# Side-chain changes in a nanobody against an aphid chromo domain-containing protein

The target is a chromo domain-containing protein from Macrosiphum euphorbiae, possibly a single domain of it.

Target sequence: MSVRENDNTTTPNSETKIMEEILGVTKFDENLTFLVKWANIEEPQIILAEQLNLLYPQKVIKYYEARLRFD

Starting nanobody (VHH), numbered sequentially like the target: QVQLVESGGGVVQPGRSLRLSCAASGSTSRLLAMGWYRQAPGKQRELVASITIALGRTNYADSVKGRFTISRDNSKNTMYLQMNSLKPEDTAVYYCYAEVFTTDIPRDPDKYRYWGQGTQVTVSS

Backbone model:
């Protein structure tokens, strides 16, 4: 029986970043890419939309809502 | 602003190898892609290889596939081009380039792409 114990050796992800703000979005190489400011990280960093949508969906939704135009 | 410094060019015999390096400095957290173009005398500048920062997706010109490998060291913001099995037709000035994130409109590629000064690679028998 070797099905136990292996689950206890798996380390969870080491940290979850706290997002301060989405600074912008652009389309590059067929992918939407965000520029994000993270708490306690001085420089903004890029992250793909497919990752950001999964990790911070409410933040992404609010970002888009704030930028909708109704002419 | 992003600054790019190439190194590793030189003169080599056919069949030998060279490794080019490109160090990026300045506002590098906004990098989307890096790569290499080359230009031989009397020819148009052509893409050699590129790598995207987020996914590590690579592209190669057909003339170098299987011989050249592009890679990047995220901790040093340094990109490398390993050039194996060099041929006389690989002789050119090799330029490092970088593309950066911008939200400005209109988007002009020449305003959002940065270039190094170039490094000469000469392959001669």

Every structure and effect on binding described here is computed, so each is at best a plausible estimate and none is a measurement.

## Arg107 to Tyr

Changing Arg107 to Tyr in the nanobody's CDR3 is predicted to destabilize the complex. The arginine has no consistent contact with the target, yet the tyrosine variant cannot be placed with confidence. Contacts do not explain this, and the starting sequence remains the working design.

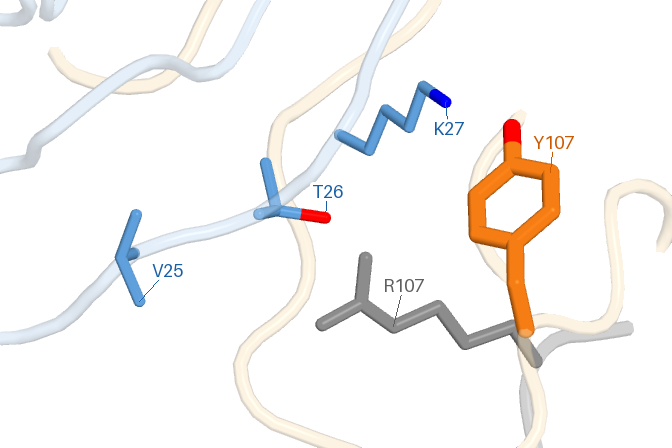
Arg107 to Tyr, overlaid on the earlier pose near target Val25, Thr26 and Lys27, with the old side chain gray, the new one orange and target residues blue. Here and below, any dashes link polar atoms that lie close in one sampled model; a bond that most other predictions lack is treated as absent in the text.

## Leu32 to Phe

Replacing Leu32 with Phe in CDR1 leaves the predicted stability about the same. Leucine lies against target Phe28, Thr33 and Ile46, while the larger ring trades Ile46 for Thr26 and the pose shifts.

Nanobody Arg30 gives up target Leu35 and hydrogen bonds to the Leu23 backbone, the nanobody's Val100 backbone bonds to target Thr26, and its Phe101 reaches target Thr33. Meanwhile, nanobody Ser29 loses its bond to the target's Pro44 backbone, and nanobody Leu55 leaves target Leu48. Gains and losses appear to cancel, and leucine stays.

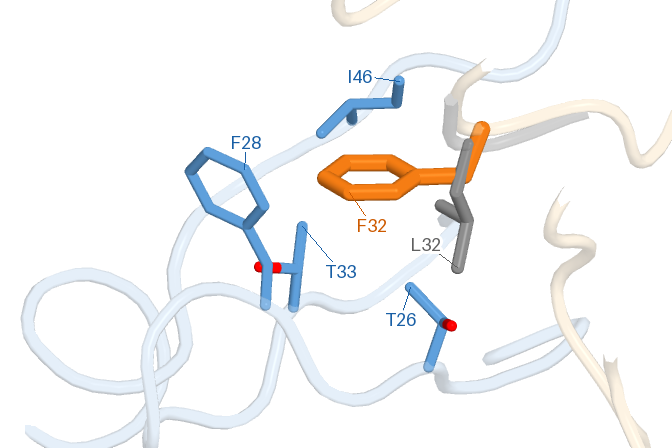
Leu32 to Phe beside target Thr26, Phe28, Thr33 and Ile46, with the old binder overlaid on the new pose.

## Ala33 to Gly

The change of Ala33 to Gly, also in CDR1, is predicted to stabilize the complex. Alanine's methyl group rests against target Phe28, which glycine only grazes. Removing it may give the aromatic ring more room, or let the nanobody backbone adopt a more suitable shape. Gly33 enters the working design.

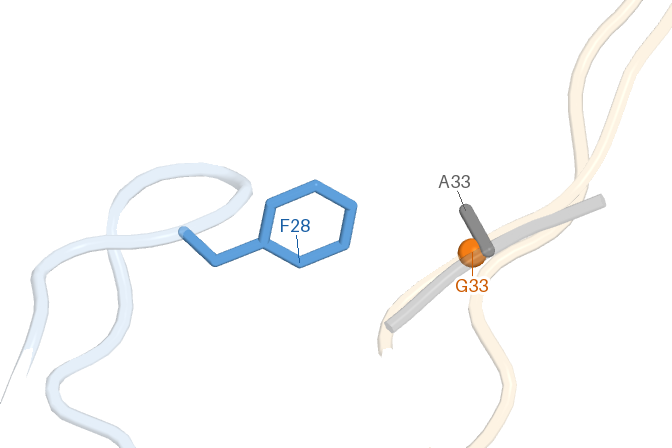
Ala33 to Gly next to target Phe28.

## Ser29 to Thr

With Ser29 changed to Thr in CDR1, the complex is predicted to be about as stable as before. Both residues hydrogen bond to the backbone of target Pro44 and form a main-chain bond with Ile46. Threonine also touches target Glu43 and Gln45, and nanobody Asp110 gains a bond to target Thr26. Keeping the hydroxyl probably preserves what matters, but the additions bring no clear benefit and serine is retained.

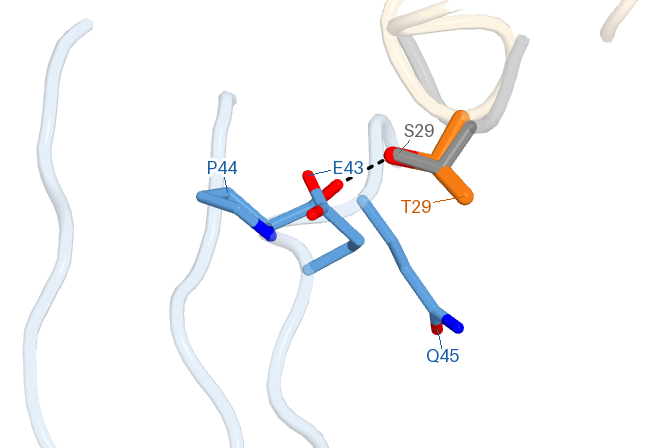
Ser29 to Thr with target Glu43, Pro44 and Gln45.

## Leu32 to Ile

A less stable complex is predicted when Leu32 in CDR1 becomes Ile. Leucine fits against target Phe28, Thr33 and Ile46, whereas its isomer yields no reliable binding arrangement. Isoleucine is similarly hydrophobic but branches closer to the backbone, which suggests that shape matters here. The change is dropped.

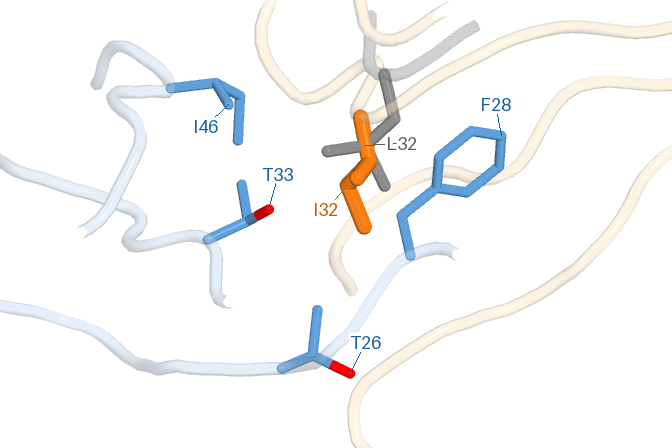
Leu32 to Ile among target Thr26, Phe28, Thr33 and Ile46.

## Gly33 to Ser

Changing Gly33 to Ser in CDR1 is predicted to destabilize the complex. Serine restores fuller contact with target Phe28, and nanobody Thr52 gains a hydrogen bond to target Asp29. However, nanobody Leu32 loses target Thr33, and nanobody Glu99 loses Phe28. Even a small side chain here seems to disturb how its neighbors sit, so glycine stays.

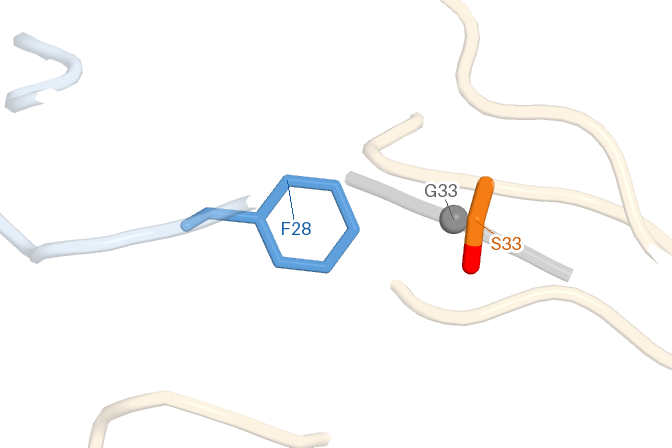
Gly33 to Ser beside target Phe28.

## Gly33 to Asp

Putting Asp in place of Gly33 is predicted to destabilize the complex severely. Where glycine just brushes target Phe28, aspartate leaves the nanobody's placement uncertain. It would bring both bulk and a negative charge up to a nonpolar ring, and burying a carboxylate without a partner is costly. Gly33 is kept.

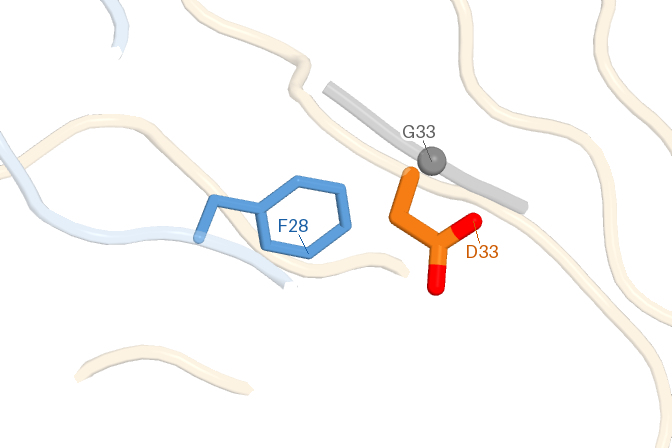
Gly33 to Asp next to target Phe28.

## Leu32 to Phe alongside Gly33

Leu32 to Phe, now made with Gly33 next to it in CDR1, is predicted to destabilize the complex. Leucine's contacts with target Phe28, Thr33 and Ile46 give way to no dependable arrangement. The same change was neutral beside Ala33, so tolerance of the ring apparently depends on the neighboring residue. The working design keeps leucine.

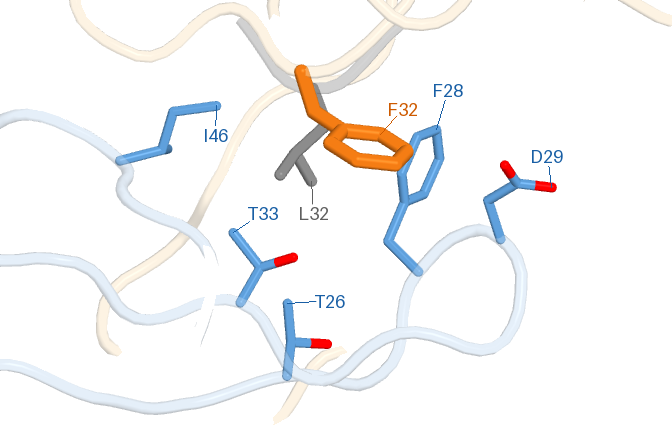
Leu32 to Phe, overlaid on the earlier pose with target Thr26, Phe28, Asp29, Thr33 and Ile46.

## Phe101 to Trp

A large predicted destabilization follows the change of Phe101 to Trp in CDR3. Phenylalanine covers a largely nonpolar patch of the target's strands, formed by Gly24, Val25, Thr26, Phe34, Leu35 and Ile46. With tryptophan, no convincing complex emerges. The site probably matches a single ring too closely to accept the larger indole, and Phe101 remains.

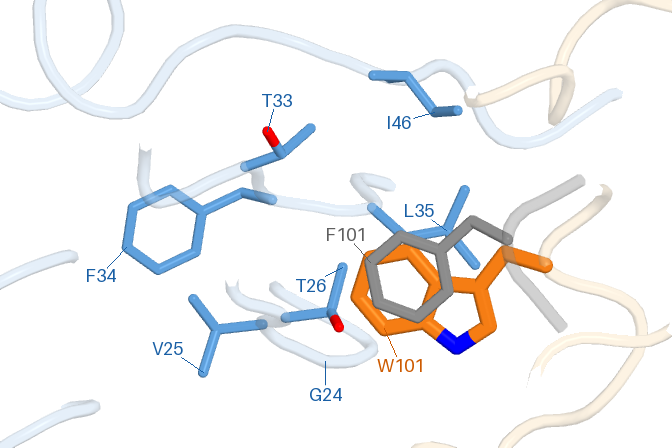
Phe101 to Trp with target Gly24, Val25, Thr26, Thr33, Phe34, Leu35 and Ile46.

## Arg57 to His

Exchanging Arg57 for His in CDR2 is predicted to stabilize the complex. Arginine lies against Asp29, in a target loop, and forms a salt bridge with it. Histidine keeps the contact but makes a hydrogen bond instead. Nanobody Thr52 also gains a bond to Asp29, and nanobody Asp110 gains one to target Thr26.

An exposed salt bridge often contributes little because water competes for both charges. The shorter histidine may let two nanobody residues share the aspartate more effectively. His57 is carried forward.

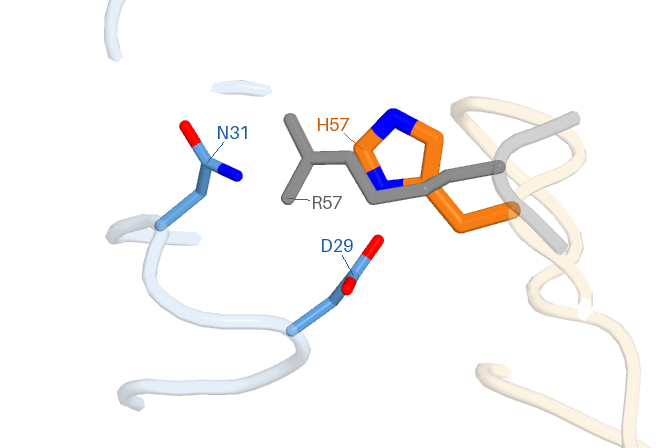
Arg57 to His near target Asp29 and Asn31.

## Leu32 to Met

The complex is predicted to be strongly destabilized when Leu32 in CDR1 is changed to Met. Leucine still meets target Phe28, Thr33 and Ile46, but the methionine variant has no trustworthy placement. A flexible, unbranched chain may fill this space less well than leucine's forked tip. The working design is unchanged.

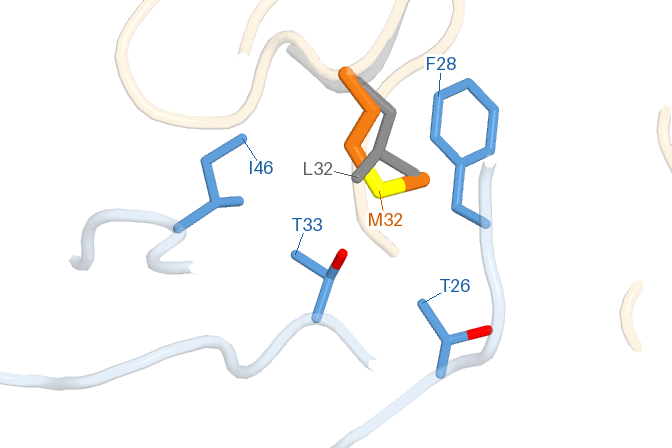
Leu32 to Met among target Thr26, Phe28, Thr33 and Ile46.

## Thr52 to Trp

Changing Thr52 to Trp in CDR2 is predicted to destabilize the complex greatly. Threonine nestles against target Phe28 and Asp29 and hydrogen bonds to the latter. The tryptophan variant cannot be positioned reliably, perhaps because it removes the hydroxyl and puts a large ring system in a tight space. Threonine stays.

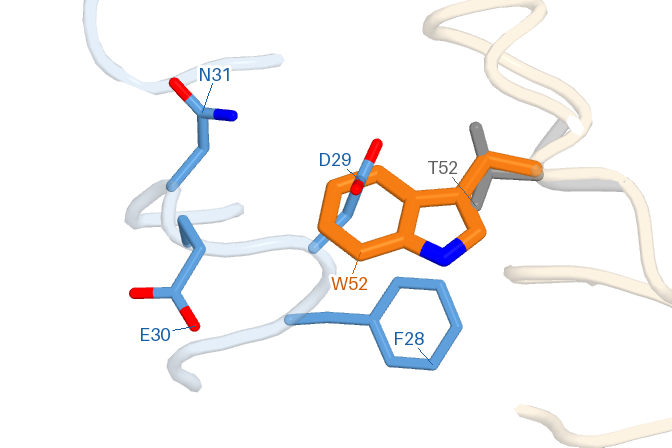
Thr52 to Trp, overlaid on the earlier pose with target Phe28, Asp29, Glu30 and Asn31.

## Leu31 to Ile

Replacing Leu31 with Ile in CDR1 is predicted to stabilize the complex. Both side chains make only glancing contact with target Ile46, so contacts do not account for the gain. Isoleucine's branching might steady the loop that carries Ser29 and Leu32, though this is conjecture. Ile31 joins the working design.

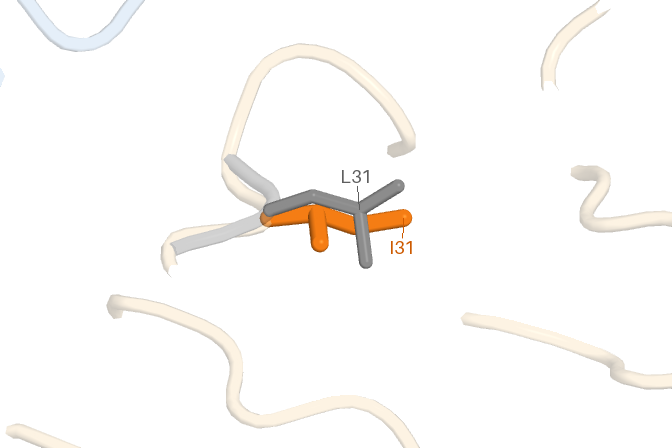
Leu31 to Ile, with no target residue close enough to be drawn.

## Lys111 to Gln

Lys111 to Gln, in CDR3, is predicted to destabilize the complex. Lysine hydrogen bonds to target Thr26 and the backbone of Lys27, while glutamine keeps no lasting contact. The adjacent nanobody Asp110 also loses its bond to Thr26. Lysine's reach and charged amino group probably help hold this part of the loop against the target strand, and it is retained.

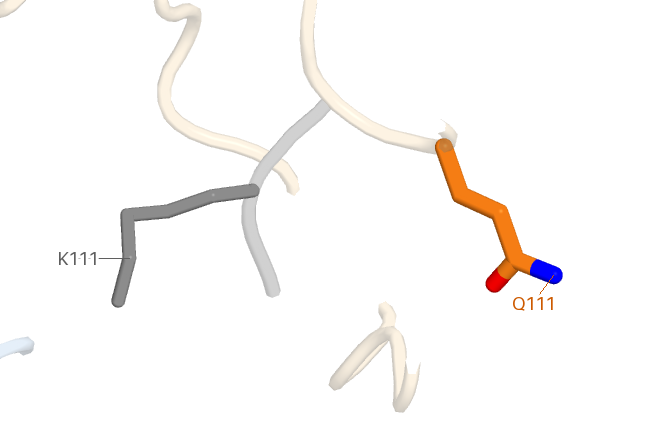
Lys111 to Gln, with the old binder overlaid on the new pose and no target residue close enough to be drawn.

## Leu32 to Met alongside Ile31

Changing Leu32 to Met in the design carrying Ile31 is again predicted to destabilize the complex sharply. This time the contacts can be read: methionine keeps target Phe28 and Ile46 but exchanges Thr33 for Thr26. Nanobody Asp110 and Lys111 both lose their bonds to Thr26, and Lys111 also loses the target's Lys27 backbone. A poorer fit in CDR1 may thus unsettle CDR3, which binds the same strand. Leucine is kept.

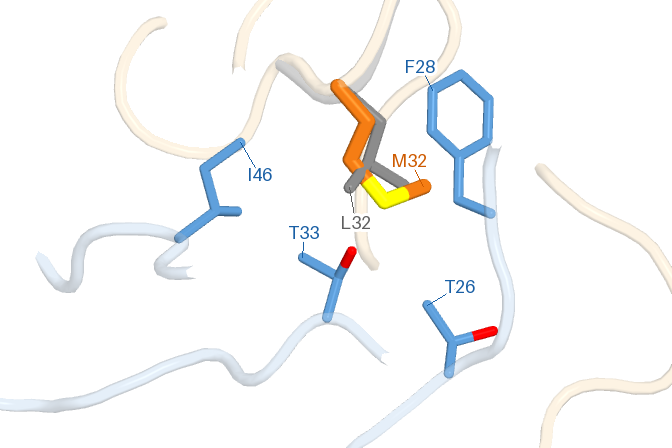
Leu32 to Met in the Ile31 design, with target Thr26, Phe28, Thr33 and Ile46.

## Phe101 to Leu

Reducing Phe101 to Leu in CDR3 brings a large predicted destabilization of the complex. Phenylalanine spans target Gly24, Val25, Thr26, Phe34, Leu35 and Ile46, whereas leucine gives no well-defined binding mode. Together with the tryptophan result, this suggests that the patch needs a flat ring of the right size as well as hydrophobicity. Phe101 stays.

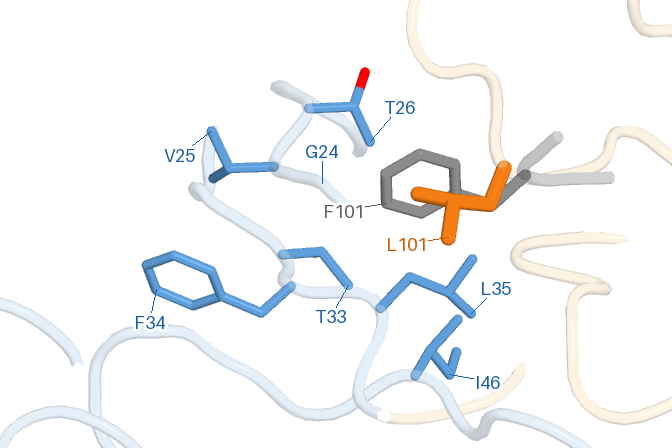
Phe101 to Leu, overlaid on the earlier pose with target Gly24, Val25, Thr26, Phe34, Leu35 and Ile46.

## Ser29 to Val

The change of Ser29 to Val in CDR1 is predicted to leave the complex far less stable. Serine bonds to the backbone of target Pro44, touches Gln45 and pairs its main chain with Ile46. With valine, the nanobody's position becomes unreliable. Threonine has nearly the same shape and was tolerated in an earlier design, so the missing hydroxyl is the likely cause. Serine is retained.

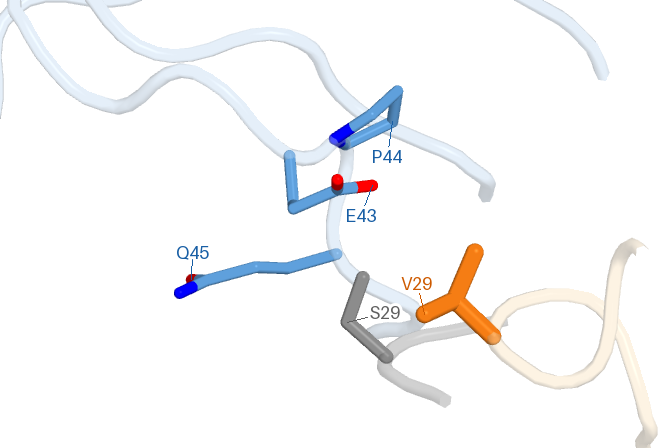
Ser29 to Val with target Glu43, Pro44 and Gln45.

## The resulting design

The best design overall combines Ala33 to Gly, Arg57 to His and Leu31 to Ile. It is predicted to form a much more stable complex than the starting nanobody, although confidence in the modelled interface is only moderate.

Final sequence: QVQLVESGGGVVQPGRSLRLSCAASGSTSRILGMGWYRQAPGKQRELVASITIALGHTNYADSVKGRFTISRDNSKNTMYLQMNSLKPEDTAVYYCYAEVFTTDIPRDPDKYRYWGQGTQVTVSS

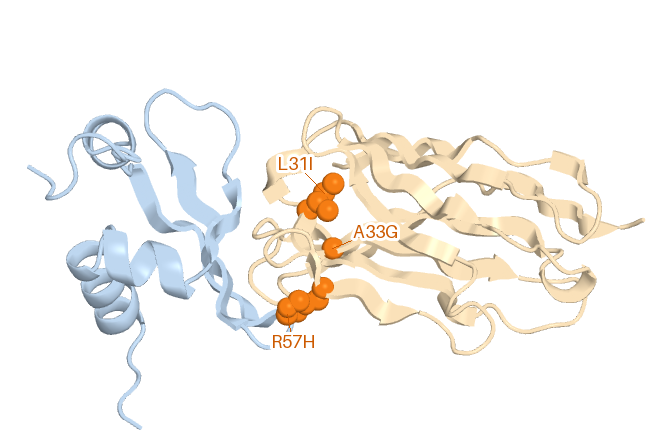
The whole final complex, with the target pale blue, the binder pale orange and side chains that differ from the start as orange spheres.

## What the predictions favor against this target

The predictions favor closely fitted hydrophobic side chains on the target's strands. Nanobody position 101 needs phenylalanine over the patch formed by target Gly24 to Thr26, Phe34, Leu35 and Ile46. Position 32 is most dependable as leucine, against target Phe28, Thr33 and Ile46. Glycine is preferred at position 33, beside target Phe28, and isoleucine at 31, for reasons the contacts leave open. Nanobody Arg30 on target Leu35, Glu99 on Phe28, and Ala54 and Leu55 on Leu48 add further contact but were not varied.

Around this core, the predictions favor specific hydrogen bonds: a small hydroxyl side chain at nanobody position 29 for the target's Pro44 backbone, Thr52 and His57 for target Asp29, and Lys111, supported by Asp110, for the strand at target Thr26 and Lys27.

They disfavor tryptophan or leucine at nanobody position 101, isoleucine or methionine at 32 (and phenylalanine once Gly33 is present), serine and especially aspartate at 33, tryptophan at 52, valine at 29 and glutamine at 111. Tyrosine at 107 is also disfavored, a reminder that a residue with little direct contact is not necessarily free to change.